The target is an esterase from Bacteroidota.

Target sequence: MNALCQNTLVSHLGIKVTHLAEGEVLATMPVDDRTRQPMGFLHGGASLAFAETVASIGSLLITDLEAYDIFGTQVSGNHLRSVRSGEVYARASLLHKGRSSHLWDCTISDPRGKLIASIRVVITIVKKR

Starting nanobody, numbered sequentially along the chain: QVQLVESGGGSVQAGGSLRLSCAASGYTLTIIMIAWFRQAPGKGDERVAVIQLGNGTINYADSVKGRFTISQDNAKNTVYLQMNSLKPEDTALYYCASSTVYQPPGSYGNWGQGTQVTVSS

Predicted starting complex, target first:
Amino acid sequence: MNALCQNTLVSHLGIKVTHLAEGEVLATMPVDDRTRQPMGFLHGGASLAFAETVASIGSLLITDLEAYDIFGTQVSGNHLRSVRSGEVYARASLLHKGRSSHLWDCTISDPRGKLIASIRVVITIVKKR
Amino acid sequence: QVQLVESGGGSVQAGGSLRLSCAASGYTLTIIMIAWFRQAPGKGDERVAVIQLGNGTINYADSVKGRFTISQDNAKNTVYLQMNSLKPEDTALYYCASSTVYQPPGSYGNWGQGTQVTVSS
């Protein structure tokens, strides 16, 4: 097992990718002791980390990784509905593929399709030296 | 977790050809790169070819350019290495490795057991 992948935020949050295609990524994240805030609801920060992760994965797929690095540089979101348990579902949709940045729209929904959070993510694309 | 199984190795005369297969199973949708490595007797590991599955970007080591071709069959979750104009120097254990969205780019977290290729003069 690659030691660099162990104990990462993604692994600690339990994020699992369920669909990976050009311009679209779907994933799940549990709502449990790892992702809850003190009042027992899904932490808004966990939702932001989830969206950034899913958008970053989408950018990895469409970027020549021998020539470029990618970085999440902005994550902005609105938290619309609370969730106490189960799983949440992210859908990242590519809105703009620029030479130096990608803009992703990420929605997080509950199992019934109710919108939990609406998040915009910017991924910066930088040429390797 | 991703599991990788190589096949297609064997013995061949110099100038001959072999086609290796790397079959992926498990959480294969998260794979972003598959690479072929080789280890010759008494030498370190050499990455001979790599393919990025999402965009099809391919890179070869200088030692195999023009002779080896990496390709993919998405329907079978399989990556191939077509080896032509084989030389005795190509004798090695050939194995594939994968990088997923859960590893740093250029890092390989899953490795196959390998398939032996022997090229006689």

All structures and binding effects described here were predicted by computer, not measured.

The first trial put glycine in place of the binder's Tyr102 and isoleucine in place of Tyr108, both in CDR3. Tyr102 had touched target Val10 and hydrogen-bonded to the backbone of Ile15 and Val17, while Tyr108 had no steady contact. Put simply, the pair was predicted to make the binder stick less tightly. No reliable pose emerged. Losing the Tyr102 ring was the likelier cause, though neither swap was isolated.

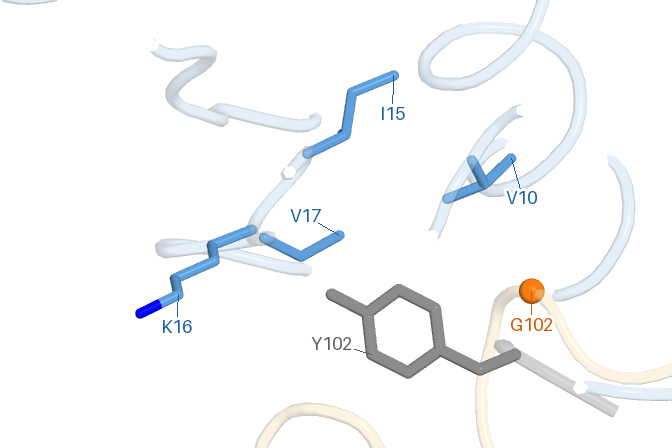
Glycine in place of Tyr102, overlaid on the earlier pose near target Val10 and Ile15 to Val17, with the old side chain gray, the new orange and the target blue. Each close-up shows one of several predicted models, with close polar atoms joined by dashes; the description keeps to bonds found in a majority of the models.

The next trial put phenylalanine in place of Leu29 in CDR1 and leucine in place of Asn55 in CDR2. Leu29 had rested against target Thr18 and His19, and Asn55 had hydrogen-bonded to the Thr63 backbone. Introduced into the starting design, the swaps produced a large gain in predicted binding, and this variant became the reference, the design to beat. Phe29 lay along the target strand at Val17, Thr18 and Leu20, while Leu55 met Ile62 and Thr63. The binder's Ile32 and Met33 also gained contacts. Burying more nonpolar surface probably helped, but this trial could not apportion the credit.

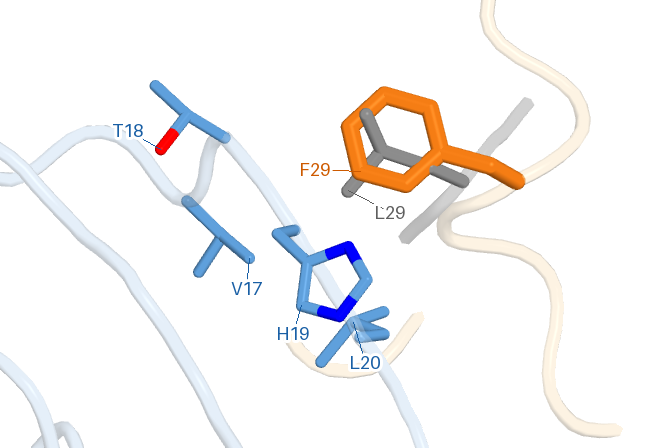
Phenylalanine in place of Leu29, beside target Val17 to Leu20.

Asparagine in place of Val50 changed a CDR2 residue that had only grazed target Glu66. Once it was introduced, the binder was modelled as neither tighter nor weaker, and the reference stayed. Asn50 hydrogen-bonded to Glu66, but the binder's Met33 lost its contact there. A new hydrogen bond may gain little when its partners must first give up water.

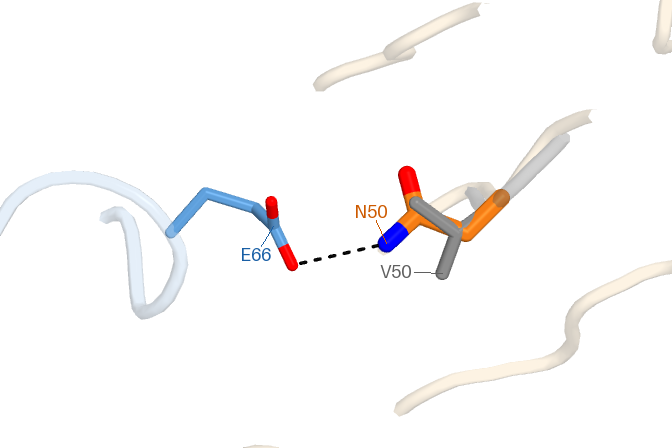
Asparagine in place of Val50, beside target Glu66.

Lysine in place of Ile32 in CDR1 came with tryptophan in place of Tyr102. Ile32 had nestled against target Leu60, Leu61 and Leu65, and Tyr102 had lain on Val17 and hydrogen-bonded to its backbone. In short, the binder was expected to stick far less tightly, and both swaps were dropped. The complex could not be modelled with confidence. A charge among leucines, an oversized ring, or both could have been responsible.

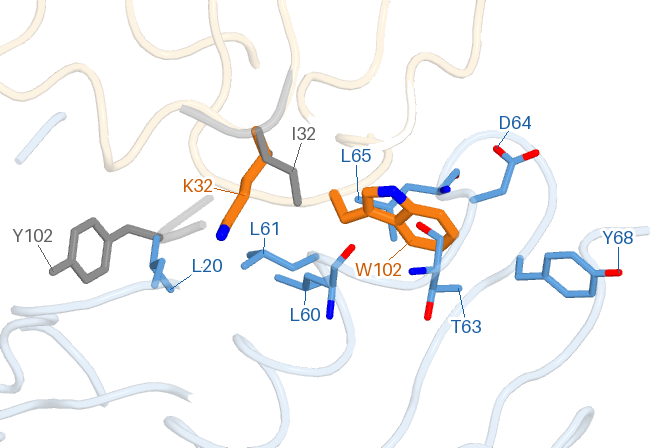
Lysine in place of Ile32 and tryptophan in place of Tyr102, overlaid on the earlier pose, with target residues including Leu60, Leu61 and Leu65.

Another trial tried methionine in place of Asn59, a CDR2 residue lying against target Glu66. Introduced into the reference, it produced a large loss in computed binding and was not kept. Met59 still touched Glu66, so the contacts did not explain the drop.

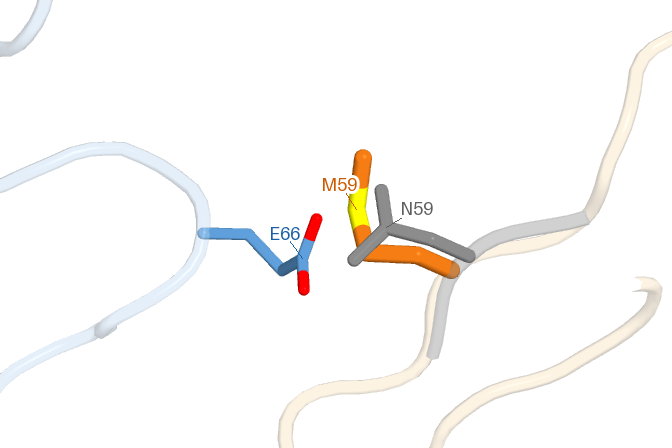
Methionine in place of Asn59, beside target Glu66.

Tyrosine in place of Phe29 was paired with phenylalanine in place of Ile32. Phe29 had covered target Val17, Thr18 and Leu20, and Ile32 had met Leu60, Leu61 and Leu65. Once both were introduced, the binder became much weaker in the prediction, so the reference stood. Tyr29 hydrogen-bonded to the Val17 backbone but left Leu20, Phe32 kept only Leu65, and the binder's Val101 and Tyr102 lost packing too. The larger side chains may have disturbed a close nonpolar fit, though neither could be blamed individually.

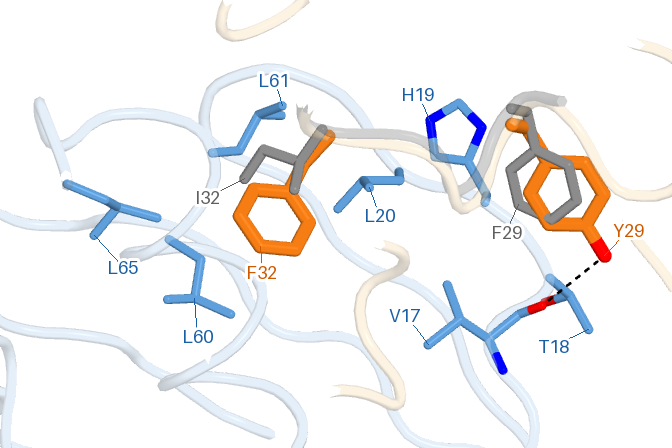
Tyrosine in place of Phe29 and phenylalanine in place of Ile32, near target Val17 to Leu20, Leu60, Leu61 and Leu65.

Leucine in place of Phe29 restored the original residue where the ring had touched target Val17, Thr18 and Leu20. Put simply, the binder was predicted to stick about as well as before, and Phe29 was retained. Leu29 still reached Val17 and Thr18, and the binder's Tyr27 and Thr30 picked up contacts with Val17. Either hydrophobic residue seemed to serve, which suggested that Leu55 had supplied most of the earlier gain.

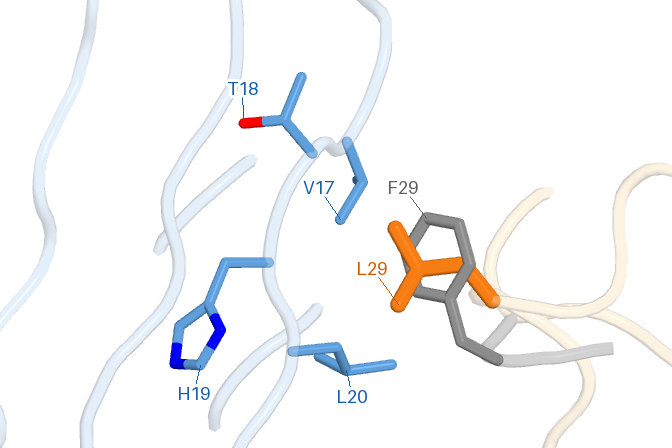
Leucine in place of Phe29, beside target Val17 to Leu20.

Threonine in place of Gln52 altered a CDR2 residue that had hydrogen-bonded to the backbone of target Leu60, Thr63 and Leu65 and leaned on Leu65. Introduced into the reference, it produced a steep loss in predicted binding and was discarded. The model found no dependable pose. Threonine is polar too, but was probably too short to reach the backbone where the target's helix gives way to a loop.

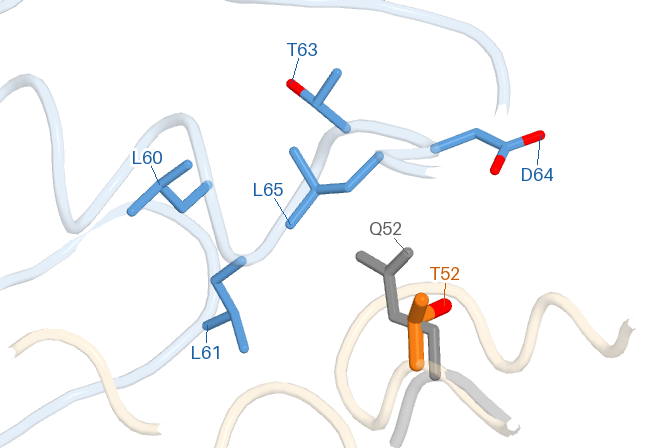
Threonine in place of Gln52, near target Leu60, Leu61 and Thr63 to Leu65.

The following trial put glutamine in place of Tyr102, which had both packed and hydrogen-bonded at target Val17. Once it was introduced, the binder became weaker in the model, and tyrosine stayed. Gln102 merely brushed Val10, Ile15, Val17 and Ile57. A flexible polar side chain was probably a poor substitute for a ring among these nonpolar target residues.

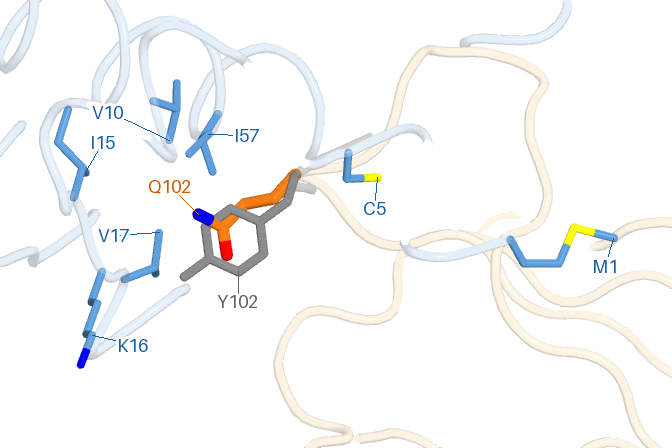
Glutamine in place of Tyr102, with target residues including Val10, Ile15, Val17 and Ile57.

Tyrosine in place of Gly54 added a side chain at a CDR2 position with no lasting target contact. In plain terms, the swap was predicted to make the binder stick more tightly, and this variant became the reference. Tyr54 settled on target Leu20 and Leu61, and the binder's Pro104 reached target Leu4. Bridging the strand and helix with a ring apparently outweighed the contacts that the binder's Ile32 and Val101 gave up.

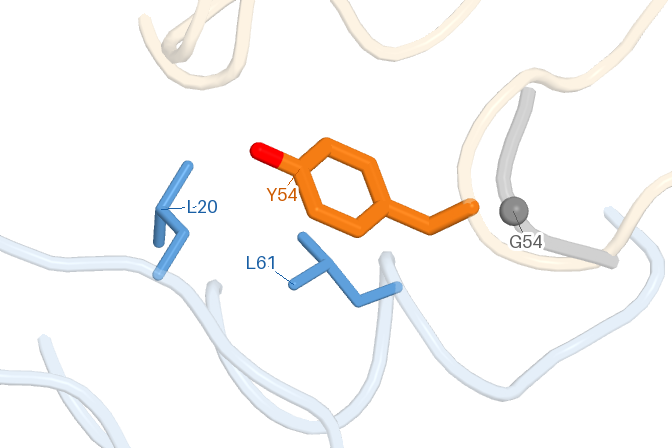
Tyrosine in place of Gly54, beside target Leu20 and Leu61.

Alanine in place of Tyr54 was combined with serine in place of Asn59. Tyr54 had spanned target Leu20 and Leu61, while Asn59 by then only skimmed Glu66. Introduced into the reference, the pair produced a loss in computed binding and was set aside. Ser59 touched Glu66 and Ala54 kept Leu61, but both Ala54 and the binder's Phe29 were out of contact with Leu20. Uncovering that leucine was a plausible cause, although serine may have contributed.

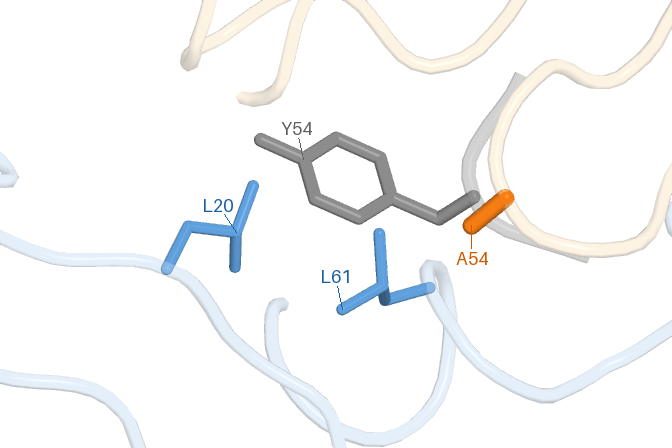
Alanine in place of Tyr54, beside target Leu20 and Leu61.

Leucine in place of Met33 changed a CDR1 residue that had rested on target Glu66. Once it was introduced, the binder was predicted to be neither tighter nor weaker, and methionine remained. Leu33 made no persistent contact, suggesting that the methionine's packing had been worth little.

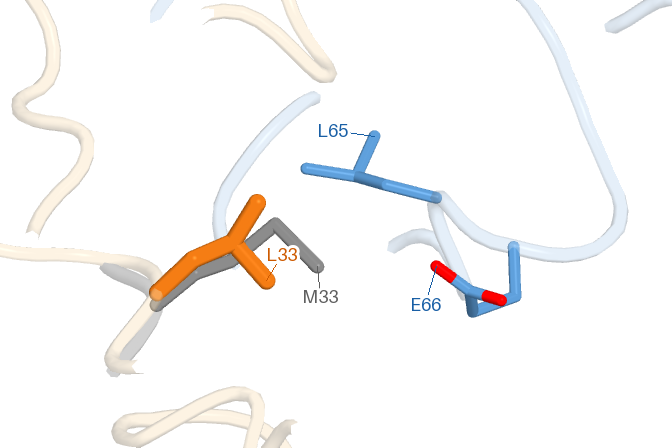
Leucine in place of Met33, near target Leu65 and Glu66.

Phenylalanine in place of Tyr102 removed the hydroxyl from a residue that had lain on target Val17 and hydrogen-bonded to its backbone. Put simply, the binder was expected to stick much as before, and the reference was unchanged. Phe102 lost the hydrogen bond but packed against Val10 and Val17, while the binder's Ile32 and Val101 regained contacts. The ring appeared to matter more than the hydroxyl.

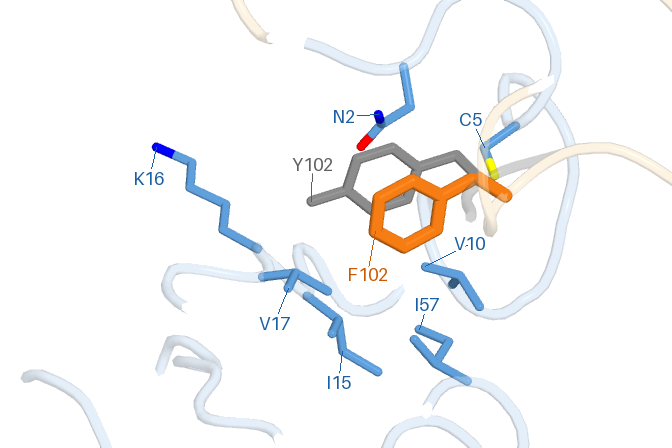
Phenylalanine in place of Tyr102, with target residues including Val10, Ile15, Val17 and Ile57.

Phenylalanine in place of Met33 was tried alongside tryptophan in place of Tyr102. The old residues had touched target Glu66 and Val17, respectively. Introduced into the reference, the swaps produced a large loss in predicted binding, and neither was carried forward. No trustworthy pose was found. Both variants containing Trp102 had fared this way, hinting that it was too bulky, but it was never tested alone.

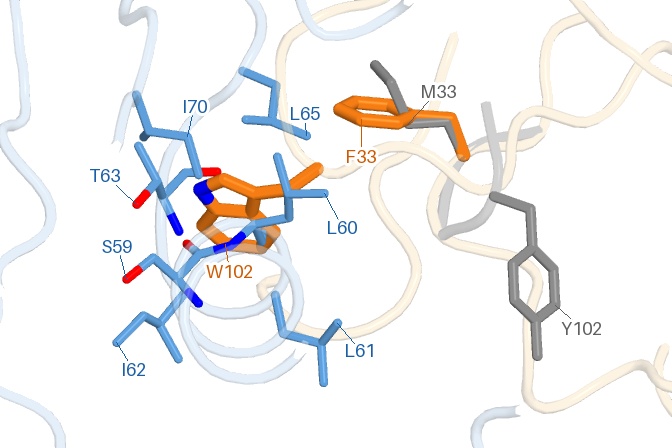
Phenylalanine in place of Met33 and tryptophan in place of Tyr102, overlaid on the earlier pose, with target residues including Leu60, Leu61 and Leu65.

Serine in place of Tyr102 kept a hydroxyl but removed the ring that had lain against target Val17. Once it was introduced, the binder became weaker by prediction, and the reference held. Ser102 had only a glancing contact with target Cys5. As with glutamine, the likely cost was lost nonpolar packing.

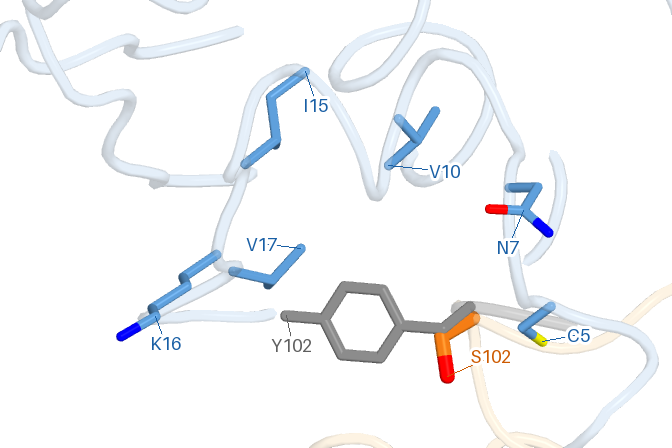
Serine in place of Tyr102, with target residues including Cys5, Val10, Ile15 and Val17.

Glutamine in place of Phe29 put an amide where the ring had covered target Val17, Thr18 and Leu20. Put simply, it was predicted to make the binder stick less tightly, and it was not adopted. Gln29 made only faint contact with Thr18 and Leu20. Since leucine had been tolerated, this site seemed to need hydrophobic character more than aromaticity.

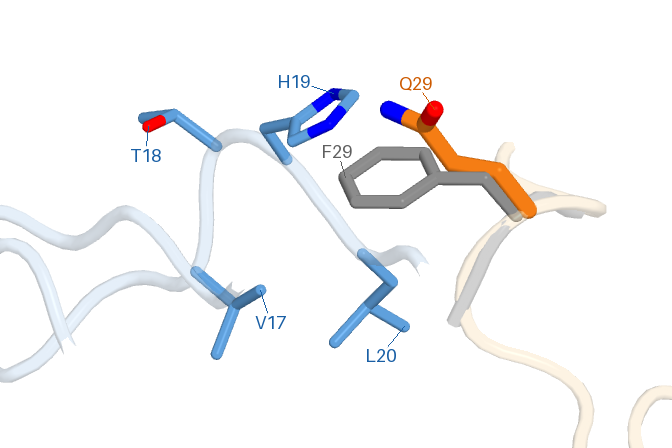
Glutamine in place of Phe29, beside target Val17 to Leu20.

The best design overall carried Phe29, Tyr54 and Leu55. It had a confidently modelled interface and was predicted to bind far better than the starting nanobody.

Final sequence: QVQLVESGGGSVQAGGSLRLSCAASGYTFTIIMIAWFRQAPGKGDERVAVIQLYLGTINYADSVKGRFTISQDNAKNTVYLQMNSLKPEDTALYYCASSTVYQPPGSYGNWGQGTQVTVSS

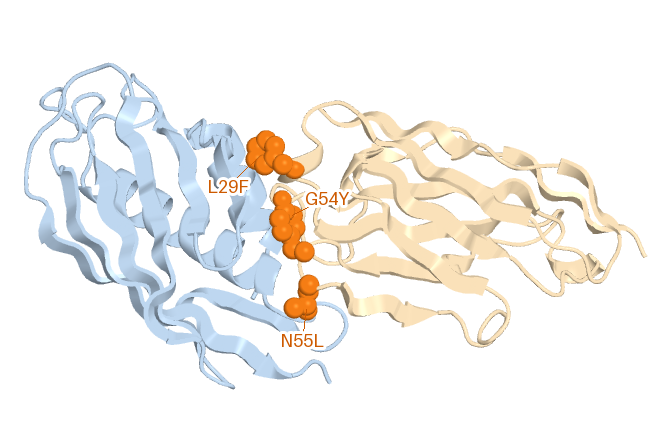
The final complex, with the target pale blue, the binder pale orange and the side chains that differ from the start as orange spheres.

For this target, the predictions favored nonpolar cover around a polar anchor. The anchor was the binder's Gln52, long enough to hydrogen-bond to the backbone of target Leu60, Thr63 and Leu65. Around it, they favored phenylalanine or leucine at binder position 29 against the Val17 to Leu20 strand, tyrosine at 54 across Leu20 and Leu61, leucine at 55 beside Ile62 and Thr63, and tyrosine or phenylalanine at 102 against Val17. The binder's Arg47 formed a salt bridge with target Glu66, Val101 touched Ile57, and Pro104 met Ala3 and Leu4, but these binder residues were never varied.

The predictions argued against shortening binder Gln52, placing glutamine at 29, replacing the ring at 102 with glutamine or serine, and putting methionine at 59. Tyrosine at 29, lysine or phenylalanine at 32, phenylalanine at 33, alanine at 54 and tryptophan at 102 were also suspect, though each appeared only in paired swaps. An extra hydrogen bond to target Glu66 brought no predicted benefit, whereas the swaps that were kept all added packing against the target's hydrophobic side chains.